Engineer: The target is a thioesterase domain-containing protein, and the binder is a nanobody.

Target sequence: MIHLRKEVTPEYLNGLGKEFLPELLNVEIVSLEEGRLTGSMEISHFHMAPNGYLHAASIIALADTCCGYGTAAHLPEGALGFTTIELKSNHLSTQRDGKILCVSTAQHIGRTTQVWDAIVTSAETGKKIAMFRCTQMILWPKN

Starting design: QVQLQESGGGLVQAGGSLRLSCAASGNTSSRSPVGWYRQAPGKEREFVAAIIIYGLLTYADSVKGRFTISRDNAKNTVYLQMNSLKPEDTAVYYCASELEEYWGQGTQVTVSS

Computed backbone of the complex, before any changes:
């Protein structure tokens, strides 16, 4: 069975993002448990699209980070890593300031693939902002 | 191109320790996965330990608690600290990087009883 790796904590994951896209975009990992990860993003001007609302890619960056970190935390023994082979995001609403939350959940944790969903909501109102799914290919040593 | 050079092998008595080094040169990345593998005479090469994505560590069951993998990014070197060595650890040890695209030449570890 594939379980949450004990050495992976929100603190560890937040350290990984320093000097990279998660830090640039104000992504913070809030909690992590088996099959589930919560992150947040404090909205700033640089998250906006020119129409004055959240750029879809800002929302995707939060969701993709939460799913990718979830995948890393649940890598099977012997695996080298993973790569995202597909993602899809459906954008249902937006927000101009404040904070958004992302809850990622594992839908399938296998030896060769993992599938993660993410739901992005307003921290202030609970309004659903986006639905996201990605498929991760698990990378293994060659013969 | 990446070149990997193992060192630190040798003869040691059971219960002893050795530290292997894997020095990388060329177009390397301090964040690429790097692993140790070993091959005993007449056997298939087997996984030993690796530093994988996001700096996570993974070990073969046979070496957990006895071996520790680490990386010194300033020196582009990955280490395998081998403690409590057993005769069955005798093998040629190889390091590999970038999803095993590049391999070193190997270093012999011999553990006498």
């Amino acid at each position: 069975m594939i379980h949450l790796r004990k050495e992976v904590t929100p603190e560890y994951l937040n350290g990984l993002g320093k000097e990279f896209l998660p830090e640039l975009l104000n992504v913070e990992i809030v909690s992590l448990e088996e099959g589930r990860l919560t992150g947040s993003m404090e909205i700033s001007h640089f998250h906006m699209a020119p129409n004055g609302y959240l750029h879809a890619a800002s929302i995707i960056a939060l969701a993709d980070t939460c799913c990718g970190y979830g995948t890393a935390a649940h890598l099977p023994e012997g695996a080298l890593g993973f790569t995202t082979i597909e993602l899809k995001s459906n954008h249902l609403s937006t927000q101009r300031d404040g904070k958004i939350l992302c809850v990622s959940t594992a839908q399938h944790i296998g030896r060769t693939t993992q599938v993660w969903d993410a739901i992005v909501t307003s921290a202030e109102t609970g309004k659903k902002i986006a639905m996201f799914r990605c498929t991760q290919m698990i990378l293994w040593p060659k013969n | 191109q990446v070149q990997l050079q193992e060192s630190g092998g040798g003869l040691v008595q059971a219960g002893g320790s050795l530290r292997l080094s894997c020095a990388a040169s060329g177009n390397t990345s301090s964040r690429s996965p790097v692993g140790w593998y070993r091959q005993a005479p007449g056997k298939e090469r087997e996984f030993v330990a690796a530093i994988i994505i996001y700096g996570l560590l993974t070990y073969a069951d046979s070496v957990k608690g006895r071996f520790t993998i680490s990386r010194d990014n300033a020196k582009n070197t990955v280490y395998l600290q081998m403690n409590s060595l057993k005769p069955e650890d005798t093998a040629v040890y190889y390091c590999a990087s970038e999803l095993e695209e590049y391999w070193g030449q190997g270093t012999q570890v011999t553990v006498s009883s």

How does it sit?

Analyst: The structures and binding effects are all computed and would need checking by experiment. Numbering runs sequentially along each chain, without an antibody scheme. CDR2 lies across the target's strand at L80 to F82 and its helices bearing Y12, L16, Y69 and A72. CDR1 meets target F20, while CDR3 reaches target L80 and L139.

Engineer: The first trial is L99F/E100G, in CDR3. L99 rests against target L80 and L139, and E100 has no steady partner. Where does the variant land relative to the start?

Analyst: Above it in the predictions, so it becomes the current lead. F99 keeps those partners and adds a backbone hydrogen bond with target K142, which G100 grazes. A larger side chain or a more flexible loop could help, but the replacements aren't separated.

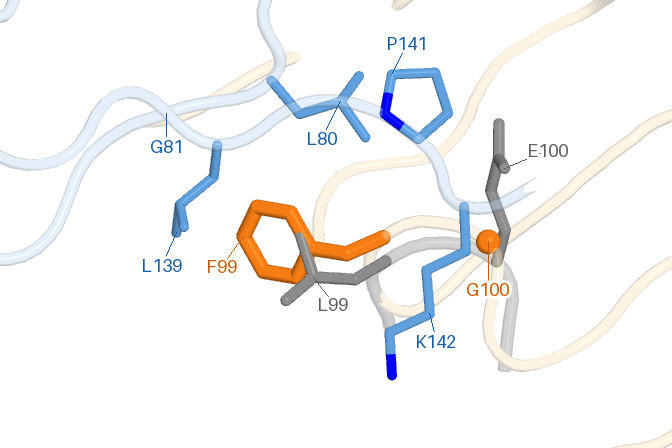
L99F/E100G near target L80, L139 and K142, with old side chains gray, new ones orange and target residues blue. Only one of the repeated predictions is pictured each time, with dashes for its possible hydrogen bonds; a bond that most other predictions lack is treated as absent in the text.

Engineer: In R31P/G100F, CDR1's R31 starts against target F20, and G100 just brushes target K142. Does the modelled variant hold on as well?

Analyst: Yes, about as well, and the current lead stays. F100 reaches target L80 and P141, but P31 has no steady contact and F99 loses its backbone bond. Gains and losses may cancel.

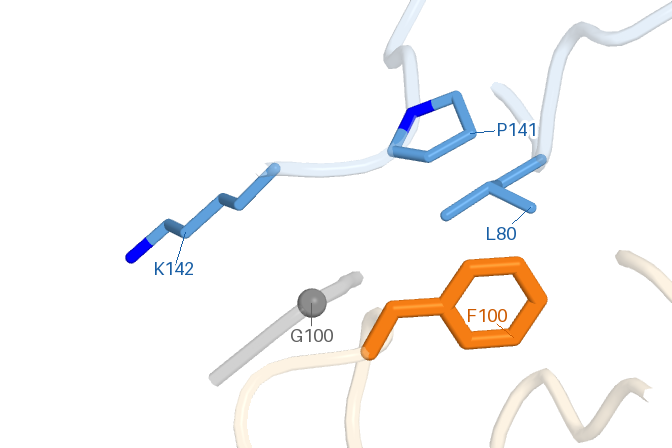
G100F beside target L80, P141 and K142.

Engineer: R31I/P33L changes the CDR1 residues touching target F20 and L80, respectively. Is that a better or a worse binder?

Analyst: A worse one, by prediction. Neither new side chain finds a steady partner. Proline's rigidity may help shape the loop, though either replacement could be responsible.

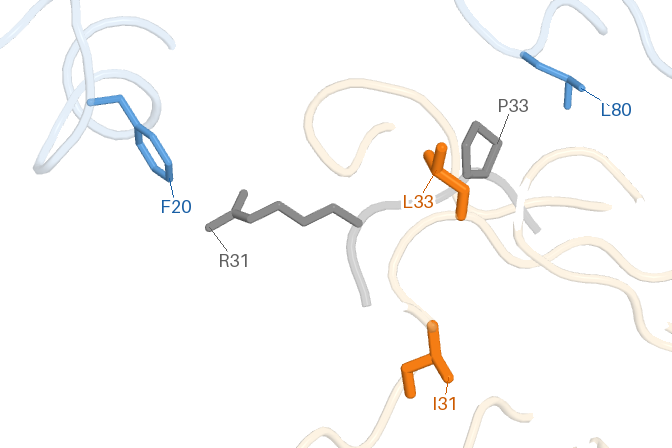
R31I/P33L with target F20 and L80.

Engineer: R31L/I53W alters the contact with target F20 and also CDR2's I53, which bonds backbone to backbone with target L80 and touches G81 and F82. Does it improve or worsen binding?

Analyst: It worsens predicted binding greatly, and no reliable pose emerges. Tryptophan may be too bulky against the strand, but this pair alone can't establish that.

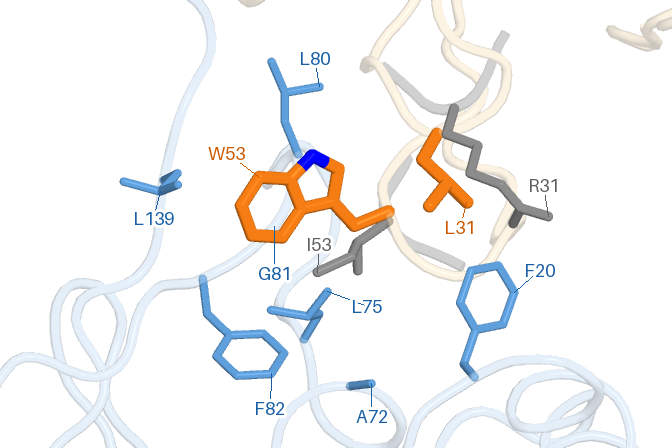
R31L/I53W with target F20 and L80 to F82.

Engineer: CDR3's E101 forms a salt bridge with target K142. How does E101T change affinity?

Analyst: The estimate is essentially unchanged, so E101 stays. Threonine hydrogen-bonds to the same lysine, suggesting that a neutral polar partner suffices.

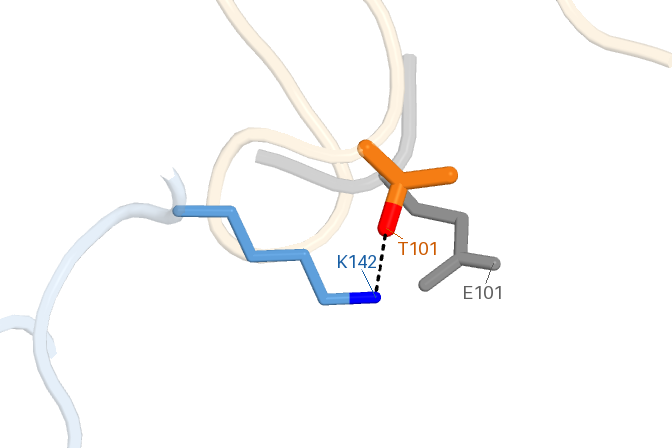
E101T beside target K142.

Engineer: CDR2's Y54 touches target L16, Y69 and A72, with a backbone hydrogen bond to Y12. Is Y54V worse at binding than the current lead?

Analyst: Yes, it is predicted to be far worse, with no trustworthy placement. Valine is probably too short to fill the space between those helices.

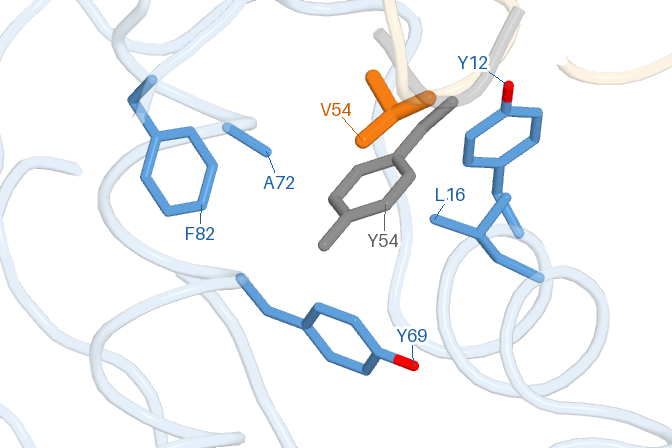
Y54V among target Y12, L16, Y69 and A72.

Engineer: L56, in the same loop, lies against target V8, Y12 and A72. Where does L56F land?

Analyst: On par in the predictions, so leucine stays. Phenylalanine meets the same residues, and this hydrophobic patch seems to accept either.

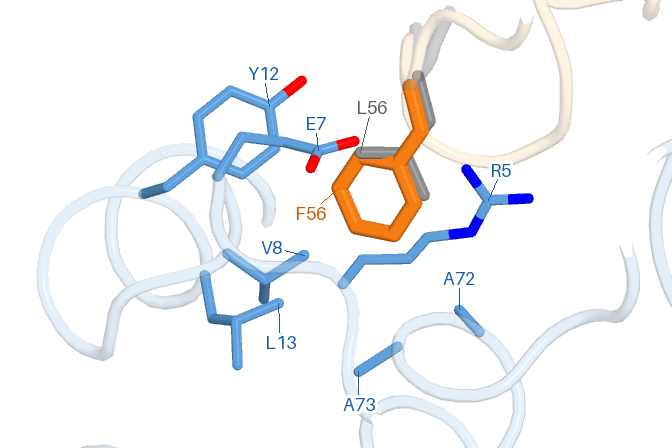
L56F near target V8, Y12 and A72.

Engineer: With R31V/T58R, the old arginine touches target F20, while CDR2's T58 only skims target R5 and E77 to A79. Does the variant still hold on as well?

Analyst: No, it is expected to hold less well, and its pose is uncertain. A long, positive side chain might crowd the loop or repel target R5, but the effect of R31V is mixed in.

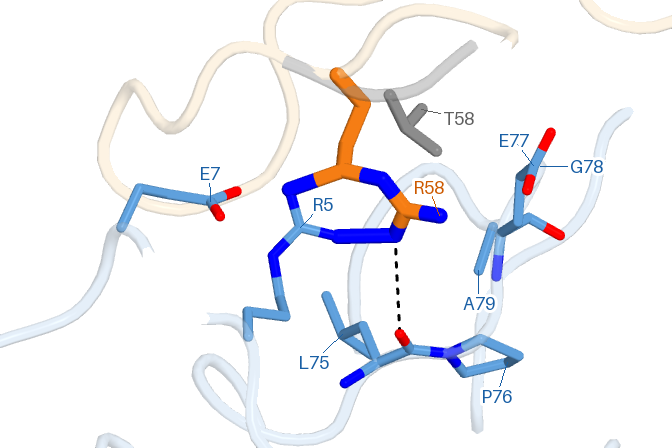
T58R near target R5 and E77 to A79.

Engineer: T58S replaces that same lightly touching threonine alone. Better binder or worse?

Analyst: Better, as modelled, and it becomes the current lead. S58 hydrogen-bonds to target E77, and binder D61 no longer sits close to that like charge. Dropping the methyl group may let the hydroxyl orient more favorably.

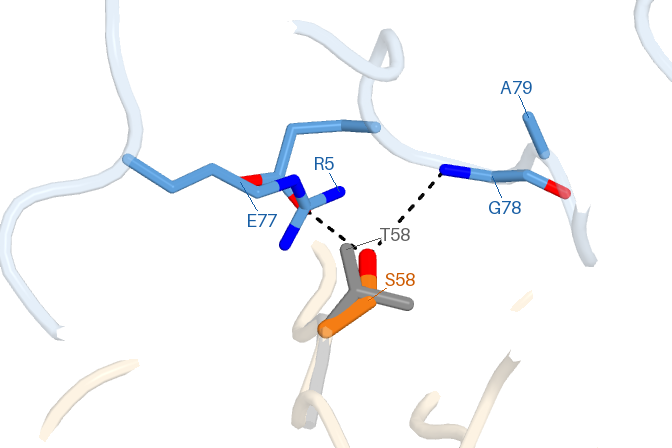
T58S beside target R5, E77, G78 and A79.

Engineer: Does L56P, replacing the leucine against target V8, Y12 and A72, improve or worsen binding?

Analyst: It worsens it in the prediction. P56 touches target E7, V8 and Y12 but loses A72. Despite some new contacts elsewhere, binder I53 loses its backbone bond and packing along the target strand, so proline probably distorts CDR2.

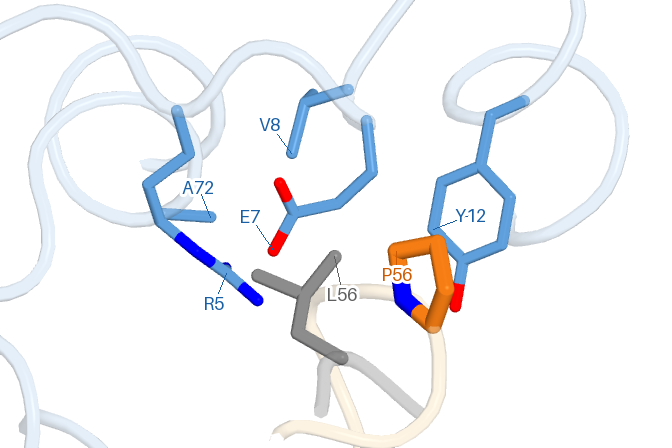
L56P with target E7, V8, Y12 and A72.

Engineer: In I52N/F99L, CDR2's I52 touches target L80, and F99 touches target L80 and L139 while bonding to K142's backbone. What happens to affinity?

Analyst: The computed affinity falls. Both positions keep their partners, though binder I53 loses target F82 and binder Y54 shifts away from target Y69. Polar asparagine may suit the leucine surface poorly, or the smaller L99 may cover less of it.

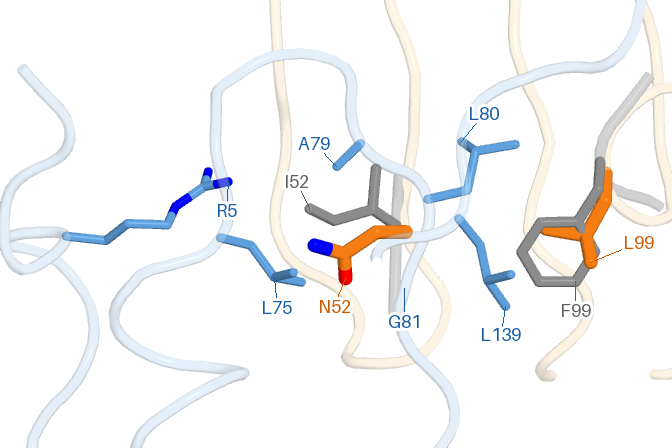
I52N/F99L near target A79, L80 and L139.

Engineer: L56F/S58F changes the leucine on target V8, Y12 and A72 and the serine bonded to target E77. Does it bind worse?

Analyst: No, the predictions are comparable, and the current lead stands. F56 extends to target L13 and L16, and F58 leans on target R5. That may offset lost polar contacts, including the serine's bond and binder K64's salt bridge with target E77.

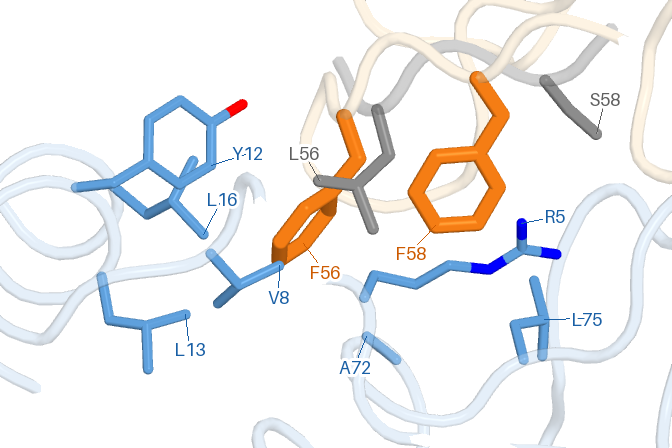
L56F/S58F with target R5, V8, Y12, L13 and L16.

Engineer: Where does R31L land by itself, replacing the arginine against target F20?

Analyst: Level with the current lead in the predictions, so it isn't adopted. Leucine makes no steady contact, which suggests that touching target F20 matters little. It also points to I53W as the likelier cause of that earlier pair's large drop.

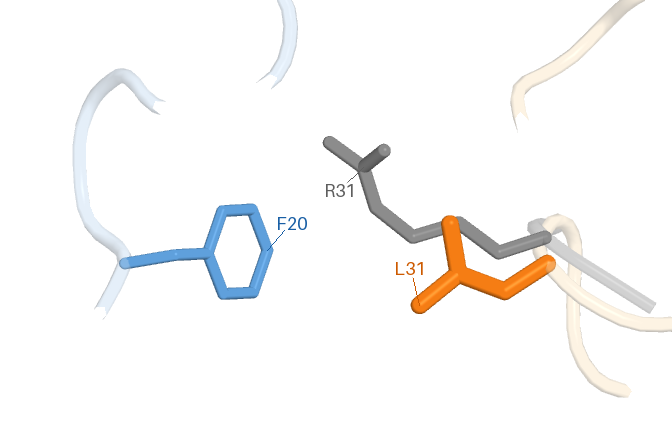
R31L near target F20.

Engineer: I53 bonds to target L80's backbone and lies on G81 and F82. Does I53D hold on as well?

Analyst: No, its predicted hold is weaker. Aspartate keeps the backbone bond and the target G81 contact, but trades packing against target F82 for a hydrogen bond to its backbone. That probably doesn't repay placing a charge in hydrophobic surroundings.

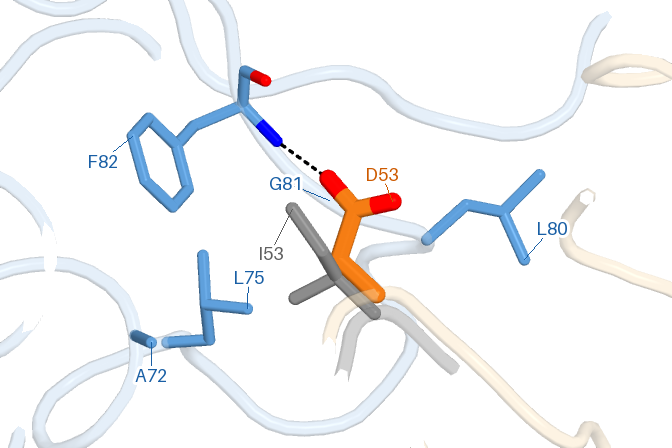
I53D beside target L80, G81 and F82.

Engineer: CDR2's G55 makes only glancing contact with target Y12. Does G55F make a better or a worse binder?

Analyst: A better one, according to the prediction, and it is the new current lead. The ring settles against target L16, apparently covering hydrophobic surface that glycine cannot reach.

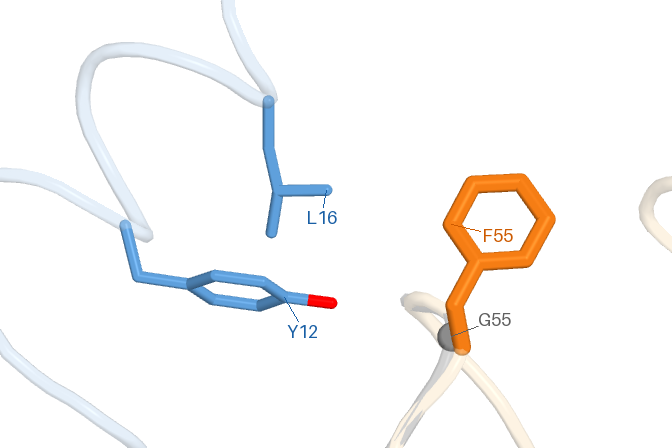
G55F near target Y12 and L16.

Engineer: I52 rests on target L80. Does I52M improve or worsen binding?

Analyst: It improves modelled binding and is carried forward. Methionine touches target L75 and A79 as well as L80, although binder K64 loses its salt bridge with target E77. The longer, flexible chain seems to fit this nonpolar patch better.

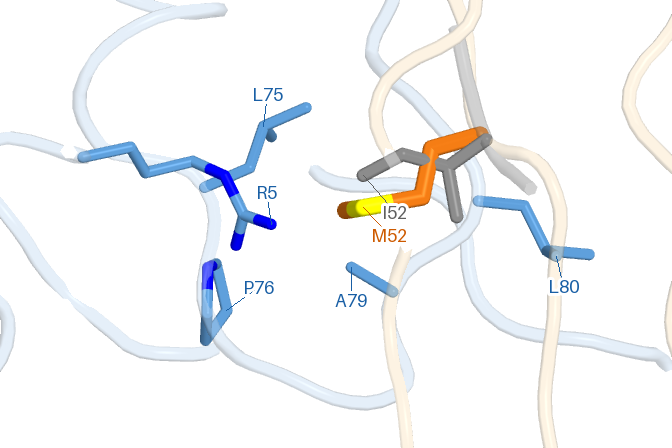
I52M among target L75, A79 and L80.

Engineer: How does Y54L change affinity, given the tyrosine's contacts with target L16, Y69 and A72 and its backbone bond to Y12?

Analyst: The prediction is lower affinity. Leucine retains the backbone bond and meets target L16 and Y69, but misses A72. Hydrophobicity alone seems insufficient without the ring's reach.

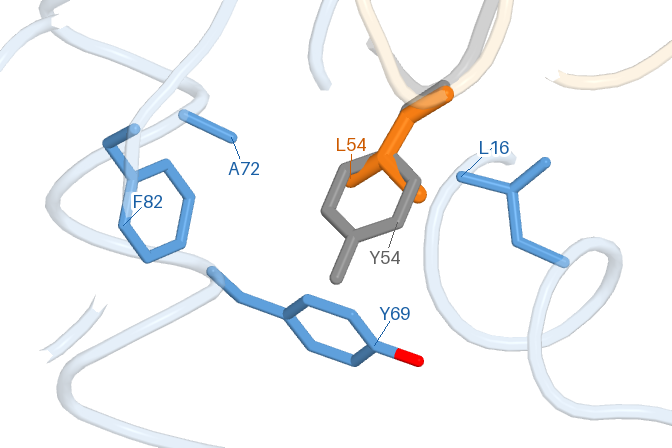
Y54L with target L16, Y69 and A72.

Engineer: Y54K replaces the same tyrosine between those helices. Is it worse than the current lead?

Analyst: Yes, far worse in predicted binding, and no dependable pose is found. Lysine has length, but it lacks a flat ring and would bring a charge into a largely nonpolar site.

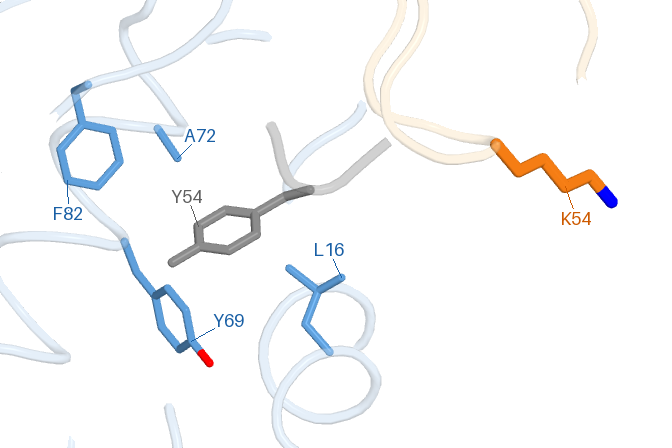
Y54K laid onto the earlier design's pose, near target L16, Y69, A72 and F82.

Engineer: Which design comes out best overall?

Analyst: The one carrying I52M/G55F/T58S/L99F/E100G. Its predicted binding is far better than the starting design's, and its interface is modelled with confidence.

Final design: QVQLQESGGGLVQAGGSLRLSCAASGNTSSRSPVGWYRQAPGKEREFVAAIMIYFLLSYADSVKGRFTISRDNAKNTVYLQMNSLKPEDTAVYYCASEFGEYWGQGTQVTVSS

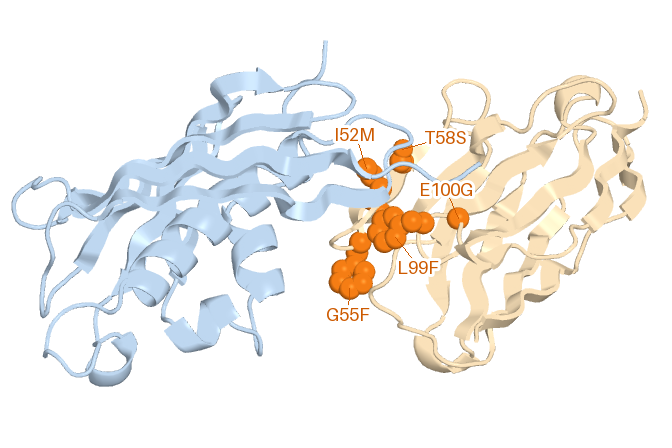
The whole final complex, with the target pale blue, the binder pale orange and side chains that differ from the start as orange spheres.

Engineer: What does this target want from a binder?

Analyst: The predictions favor a largely hydrophobic CDR2 anchored by backbone hydrogen bonds. Binder position 54 is best as tyrosine between the target's helices, and 53 as isoleucine along its strand. Around them, the favored choices are methionine at 52, phenylalanine at 55 against target L16, leucine or phenylalanine at 56, and serine at 58 for target E77. In CDR3, F99 with G100 is favored as a pair, with the ring on target L80 and L139.

Binder positions 31 and 101 look more tolerant. The predictions argue against smaller or charged residues at 54, aspartate and probably tryptophan at 53, and proline at 56. P33L, I52N and T58R are also suspect, though each appears only alongside another replacement.